Q: What is the target, and where does the binder sit on it?

A: It is a VanZ family protein from a Chloroflexota bacterium, possibly just one domain of it. The site is a largely hydrophobic helical surface bordered by loops and charged residues. All the structures and binding outcomes here come from computer prediction rather than measurement.

Q: The target sequence is MSNFRELFYRWGPAILVMAVIFFSSSKPGNDLPNFGTIDFEVKKFGHVIGYGLLALSYWRGLRFDKKYIWLAWVLAIAYALTDEFHQSFVAGRHPSMVDVFLFDGGGAMLALWIGRHRLGSKI

The starting design, a 68-residue minibinder, is SSEEARRAVRALRDLDRSAEAGQDFVRAMPGLPPRERQALLDPFGFIRIMAAVAITVVLDIDEVANNN

Structure prediction before any mutation:
Amino acid sequence: MSNFRELFYRWGPAILVMAVIFFSSSKPGNDLPNFGTIDFEVKKFGHVIGYGLLALSYWRGLRFDKKYIWLAWVLAIAYALTDEFHQSFVAGRHPSMVDVFLFDGGGAMLALWIGRHRLGSKI
Amino acid sequence: SSEEARRAVRALRDLDRSAEAGQDFVRAMPGLPPRERQALLDPFGFIRIMAAVAITVVLDIDEVANNN
Repeated sequence: MSNFRELFYRWGPAILVMAVIFFSSSKPGNDLPNFGTIDFEVKKFGHVIGYGLLALSYWRGLRFDKKYIWLAWVLAIAYALTDEFHQSFVAGRHPSMVDVFLFDGGGAMLALWIGRHRLGSKI
Repeated sequence: SSEEARRAVRALRDLDRSAEAGQDFVRAMPGLPPRERQALLDPFGFIRIMAAVAITVVLDIDEVANNN
């Protein structure tokens, strides 16, 4: 398989998750769905799930190598920071370091811990 | 275990089917302006992409765990 096709298959899932996150954060605040009284919780749950899956997708690209689980988390945080910077240019959006470190970083860490536990129970 | 992976994949496939049904419901709604229709479709589409990625990740983790 060509290097290009192998890279695409290996990193494709991470790219898809990054694209979903980017297009979601590109929507102006007025265009976002409103979930009523649970709106805050639904949107923060989305951050947790989205960045959790992103971190796992990065770790998949790193071949689930236990030595590089830290890098998967760092890459997720780096993406969260770039996404917050991008949001600063989107109307109606309020960038937040709480989103980056609590929800995005927390979700990434939780997901990687779960994935590590799955692999660790076999080793 | 592999059984846990199979259960997770089944749940994710059910999630994908539910999101597809949501899209079909939105597509069938009469009188919805295009911008509002797309705003309702997008969350379902994002769920379907994320479910597909999650299935891929779950299966790949299970494969690695069984080969170690």

How do they meet?

A: Mainly through the binder's second helix. Its F46, I49, M50, V53, A54 and V57 cover a target patch that includes P13, L16, V17, V20, L53 and L56. Binder R35, D42 and D60 form salt bridges with target D31, K27 and R60, respectively.

Q: The first trial changes the binder by D60G+A65G. What happens?

A: It brings a large predicted loss. Binder D60 pairs with target R60 and touches F64, while binder A65 rests against target K122. Glycine removes both side chains and tends to loosen helices, which may be why the variant has no reliable placement. The starting design remains the running best.

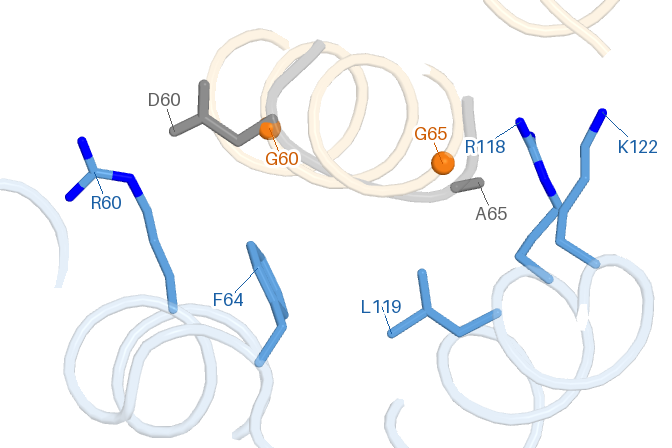
D60G+A65G laid onto the earlier pose near target R60, F64 and K122, with old side chains gray, new ones orange and target residues blue. Only one of the repeated predictions is pictured each time, with dashes for its possible hydrogen bonds; the discussion ignores those that don't recur across predictions.

Q: What about F46H+D60W?

A: The pair is computed to be strongly unfavorable. Binder F46 lies against target V20 and S24, and histidine offers a more polar ring there. Tryptophan at 60 cannot keep the salt bridge to target R60. The pose becomes uncertain, and either substitution could be responsible.

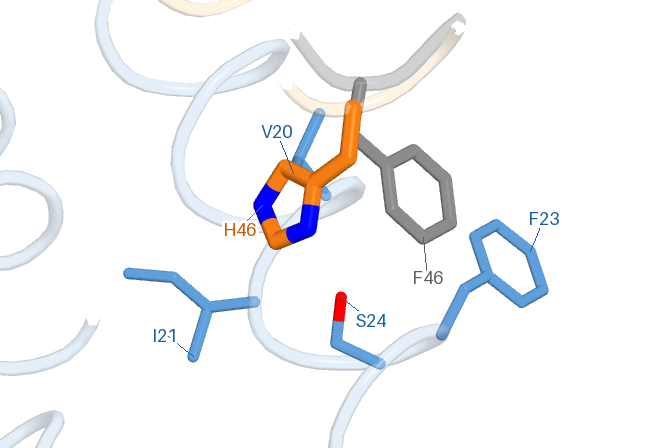
F46H laid onto the earlier pose, with target V20, F23 and S24.

Q: And I61Y+D62V?

A: This is expected to hurt badly. Binder I61 sits against target F64 and L119, whereas D62 only grazes target R118. Tyrosine adds bulk and valine is a poor helix former, but without a dependable pose neither explanation can be checked.

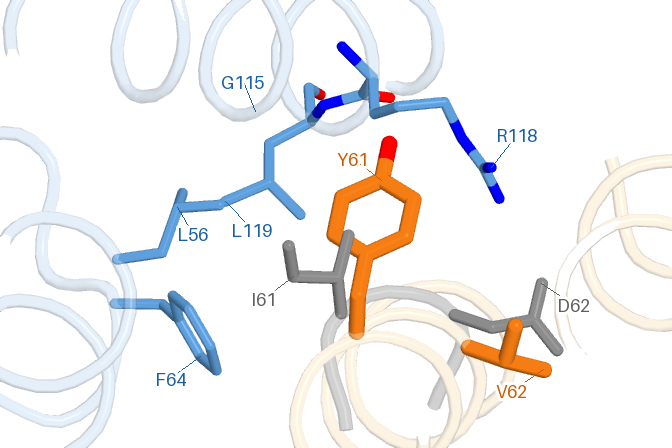
I61Y+D62V laid onto the earlier pose, with target F64, R118 and L119.

Q: How does S1D+V64K fare?

A: The predicted loss is large, and the binder's position is unresolved. Binder S1 has a backbone hydrogen bond to target R118, and binder V64 touches target L119. Lysine may be unwelcome at an end of the site rich in arginine and lysine, though its effect cannot be separated from that of S1D.

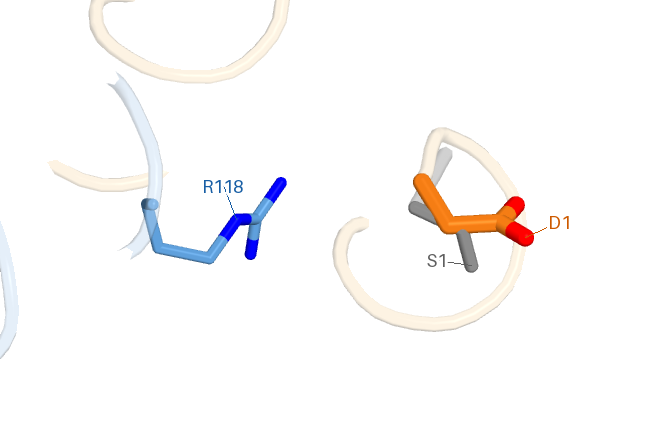
S1D laid onto the earlier pose, with target R118.

Q: What does F46Y+I61K do?

A: It is computed to be very unfavorable, with no trustworthy arrangement of the complex. Tyrosine enlarges the ring facing target V20 and S24. Lysine puts a charge where isoleucine meets the hydrophobic target residues F64 and L119, a plausible cost.

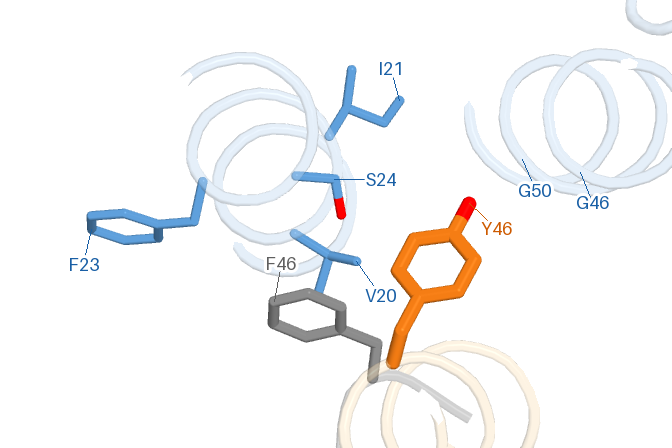
F46Y laid onto the earlier pose, with target V20, F23 and S24.

Q: What comes of P43A+D60N?

A: Another large predicted loss, again without a settled pose. Binder P43 only brushes target P33. Asparagine keeps roughly the shape of D60 but lacks its charge. All three replacements of D60 give up the salt bridge to target R60, suggesting that it matters, although each comes with a second substitution.

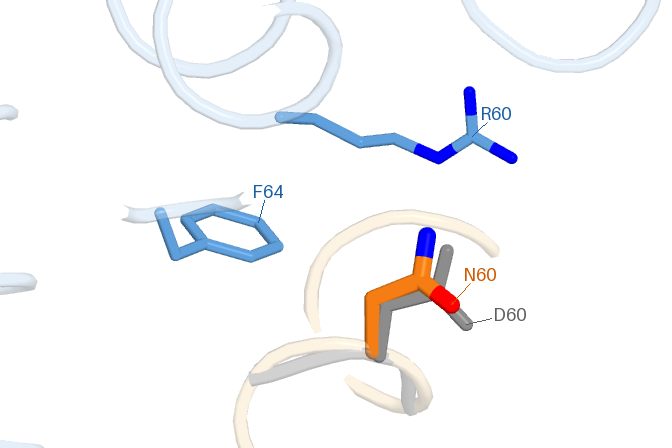
D60N laid onto the earlier pose, with target R60 and F64.

Q: And E4D+I61T?

A: These are expected to hurt greatly, and the docking is uncertain. Binder E4, on the first helix, just reaches target R118, and aspartate is shorter. Threonine offers target F64 and L119 less hydrophobic surface than isoleucine does, which may contribute.

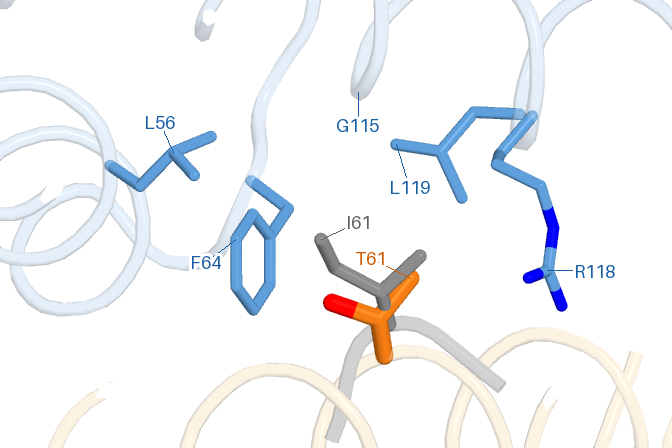
I61T laid onto the earlier pose, with target F64, R118 and L119.

Q: How does P43F+I61L fare?

A: It gives a predicted gain and becomes the running best. Where proline hardly meets target P33, binder F43 lies against both P33 and F35. Binder L61 keeps target F64 and L119 and adds G115 and R118. Binder V64 also picks up target F64 and binder A65 reaches L119, while D60 loses touch with F64. Better hydrophobic coverage at both ends of the site is a likely reason, but the credit belongs to the pair.

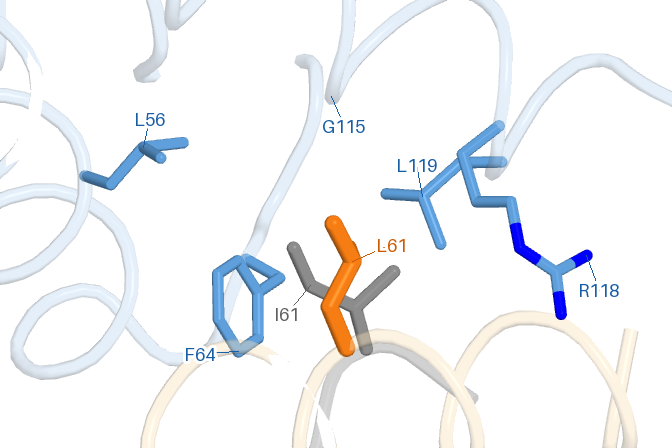
I61L with target F64, G115, R118 and L119.

Q: With those carried forward, what about V53I+D62P?

A: The result is a large predicted loss, with no credible pose. Binder V53 nestles among target P13, L16, V17 and L53, where a larger side chain may not fit. Binder D62 has no lasting target contact, but proline there could disrupt the helix right beside L61.

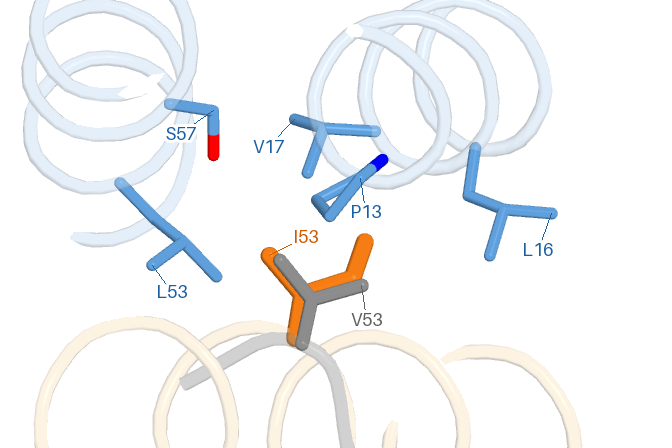
V53I laid onto the earlier pose, with target P13, L16, V17 and L53.

Q: What does L40V+N68F do?

A: It is computed to be unfavorable. Valine gives up the faint contact of binder L40 with target P33. At the binder's tail, phenylalanine trades a light touch on target L119 for one on I123. Binder L61 also loses target R118 and binder A65 loses L119, so the new ring seems to bring little in return.

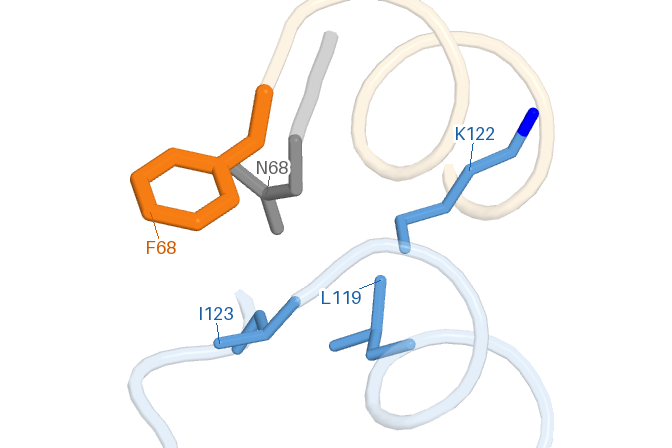
N68F with target L119, K122 and I123.

Q: And T56R+L61Y?

A: This is expected to hurt. Binder T56 only skims target P13 and R60, while arginine lies against R60, bringing like charges together. Y61 keeps leucine's partners and hydrogen bonds to the backbone of target G115 and L119. However, binder V57 loses target L56, and binder V64 and A65 lose L119. Tyrosine can evidently be accommodated at 61, but its new bonds do not make this pair favorable.

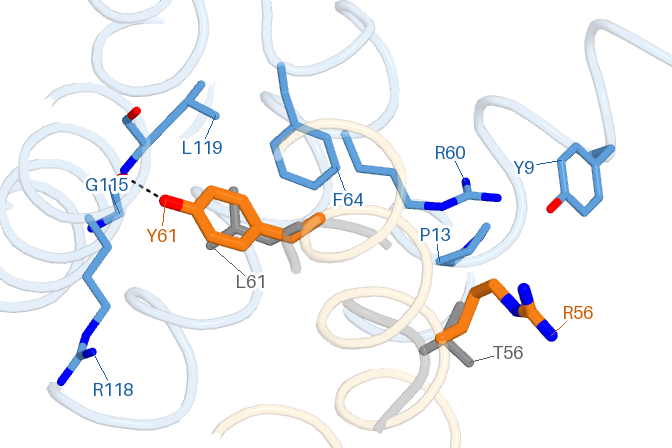
T56R+L61Y with target P13, R60, F64, G115 and L119.

Q: What happens with F43M+L61V?

A: A large predicted loss follows, and the binder cannot be placed with confidence. Methionine removes the ring that meets target P33 and F35. Valine is shorter than leucine and may not span target F64, G115, R118 and L119. Both contact patches could weaken at once.

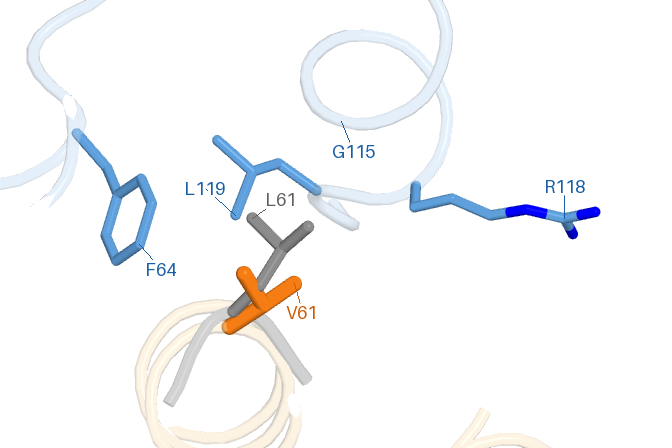
L61V laid onto the earlier pose, with target F64, G115, R118 and L119.

Q: How about S2V+V57I?

A: The pair is computed to be unfavorable. Valine at 2 loses serine's marginal contact with target R118. Binder I57 keeps target L56 and adds S57, but binder V53 loses target L53. The extra bulk may disturb the fit one helical turn away.

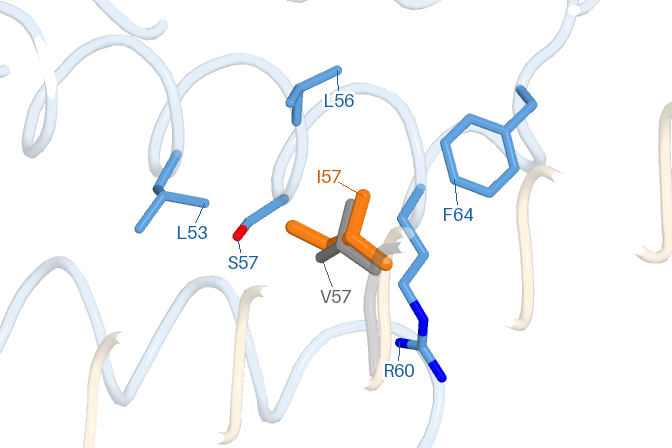
V57I with target L53, L56 and S57.

Q: What does E36Q+T56I give?

A: A predicted gain, and both substitutions join the running best. Neither glutamate nor glutamine at 36 holds a target contact, and isoleucine at 56 only skims target P13 and R60, as threonine does. The contacts do not explain this result.

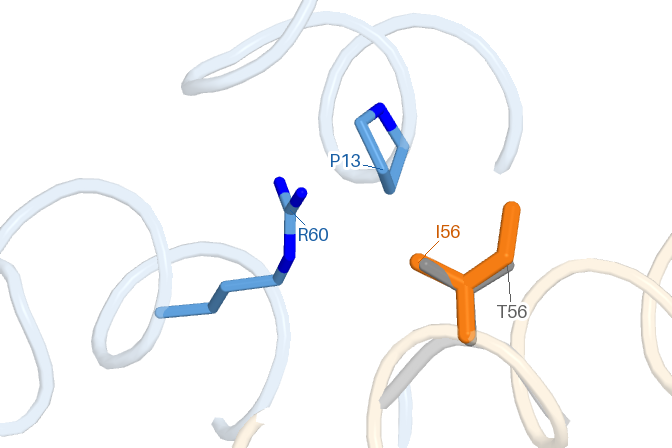
T56I with target P13 and R60.

Q: And F46N+V64D?

A: This brings a large predicted gain and becomes the running best. Binder F46 lies against target V20, F23 and S24; asparagine keeps V20 and hydrogen bonds to S24. A small polar side chain may suit this spot better than the rings tried there. Binder D64 keeps target F64 and lets go of L119, and its charge may suit the basic surroundings, though it shows no salt bridge.

Elsewhere, binder S1 gains backbone hydrogen bonds with target R118 and S121, and binder F43 reaches target V42, while binder L61 loses R118. The changes are widespread, and neither substitution is tested alone.

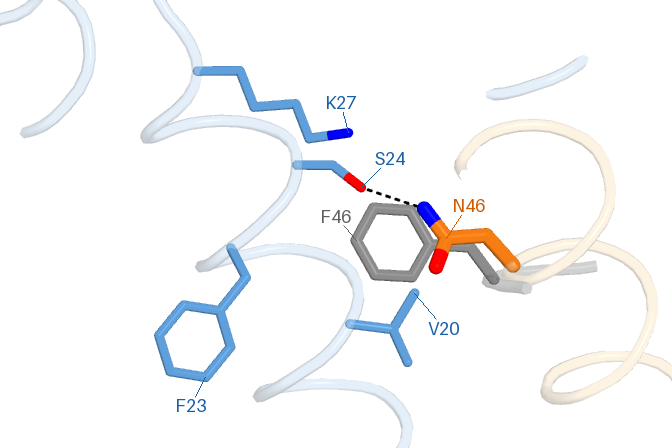
F46N with target V20, F23, S24 and K27.

Q: What about I56F+N68Y?

A: It is expected to hurt. Binder F56 presses against target Y9, P13 and R60, far more than isoleucine does, and binder V57 gains P13. But Y68 loses the backbone hydrogen bond that N68 makes to target K122 and finds no stable partner. That loss may outweigh the added packing, or the ring at 56 may itself fit poorly.

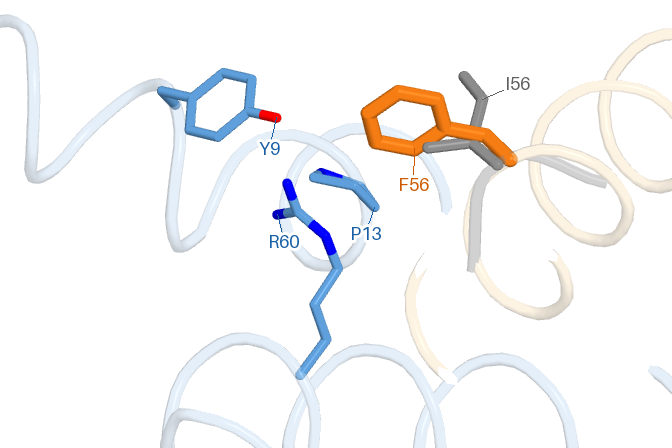
I56F with target Y9, P13 and R60.

Q: How does S1P+L40I fare?

A: It is computed to be strongly unfavorable. Binder S1 bonds backbone to backbone with target R118 and S121 and touches I123; proline keeps none of this, perhaps because its ring restricts the backbone. Binder L40 by now rests on target P33 and F35, whereas isoleucine scarcely reaches P33. Binder E4, F43 and L61 also lose contact with target R118, V42 and W59, respectively.

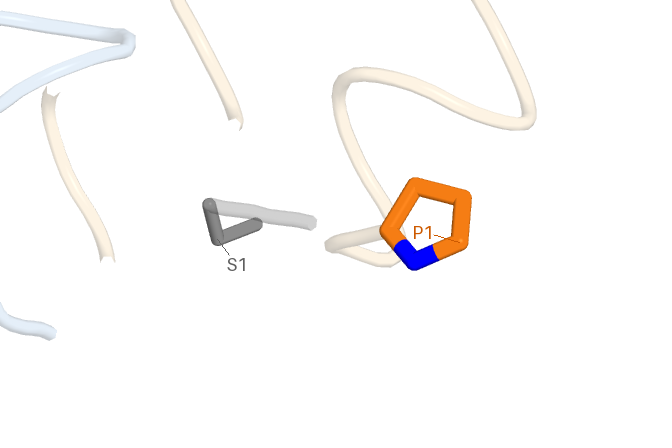
S1P, with the old binder laid onto the new pose and no target residue close enough to be drawn.

Q: Which design is best overall?

A: The one carrying E36Q+P43F+F46N+T56I+I61L+V64D, a large predicted gain over the start with a confidently modelled interface. Its sequence is SSEEARRAVRALRDLDRSAEAGQDFVRAMPGLPPRQRQALLDFFGNIRIMAAVAIIVVLDLDEDANNN

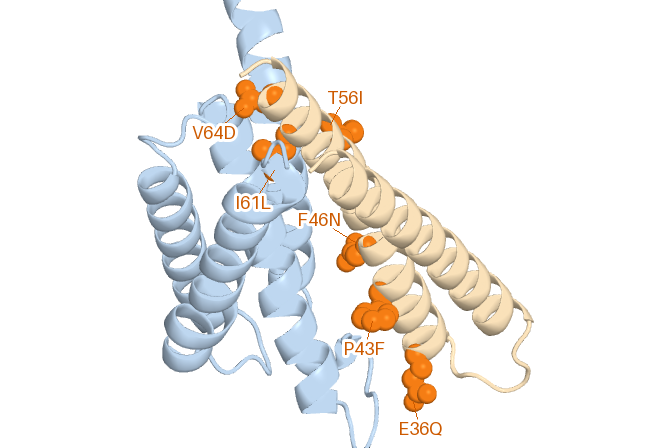
The whole final complex, with the target pale blue, the binder pale orange and the side chains that differ from the start as orange spheres.

Q: What does this target want from a binder?

A: The predictions favor a helix with an aliphatic center, where binder I49, M50, V53, A54 and V57 cover target P13, L16, V17, V20, L53 and L56. At one end, they favor leucine at 40 and an aromatic ring at 43 against target P33 and F35, with a small hydrogen-bonding residue at 46 for target S24. At the other, they favor leucine at 61 among target W59, F64, G115 and L119, with aspartate nearby at 64.

Around these, the favored design pairs binder E4, R35, D42 and D60 with target R118, D31, K27 and R60, respectively. It also keeps backbone hydrogen bonds at both termini, through S1 and N68.

Since every trial changes two positions, the cautions are inferences. The predictions argue against removing the charge at 60, placing short or charged residues at 61, enlarging 53 or 57, putting aromatic rings at 68, and introducing proline at 1 or glycine or proline late in the second helix.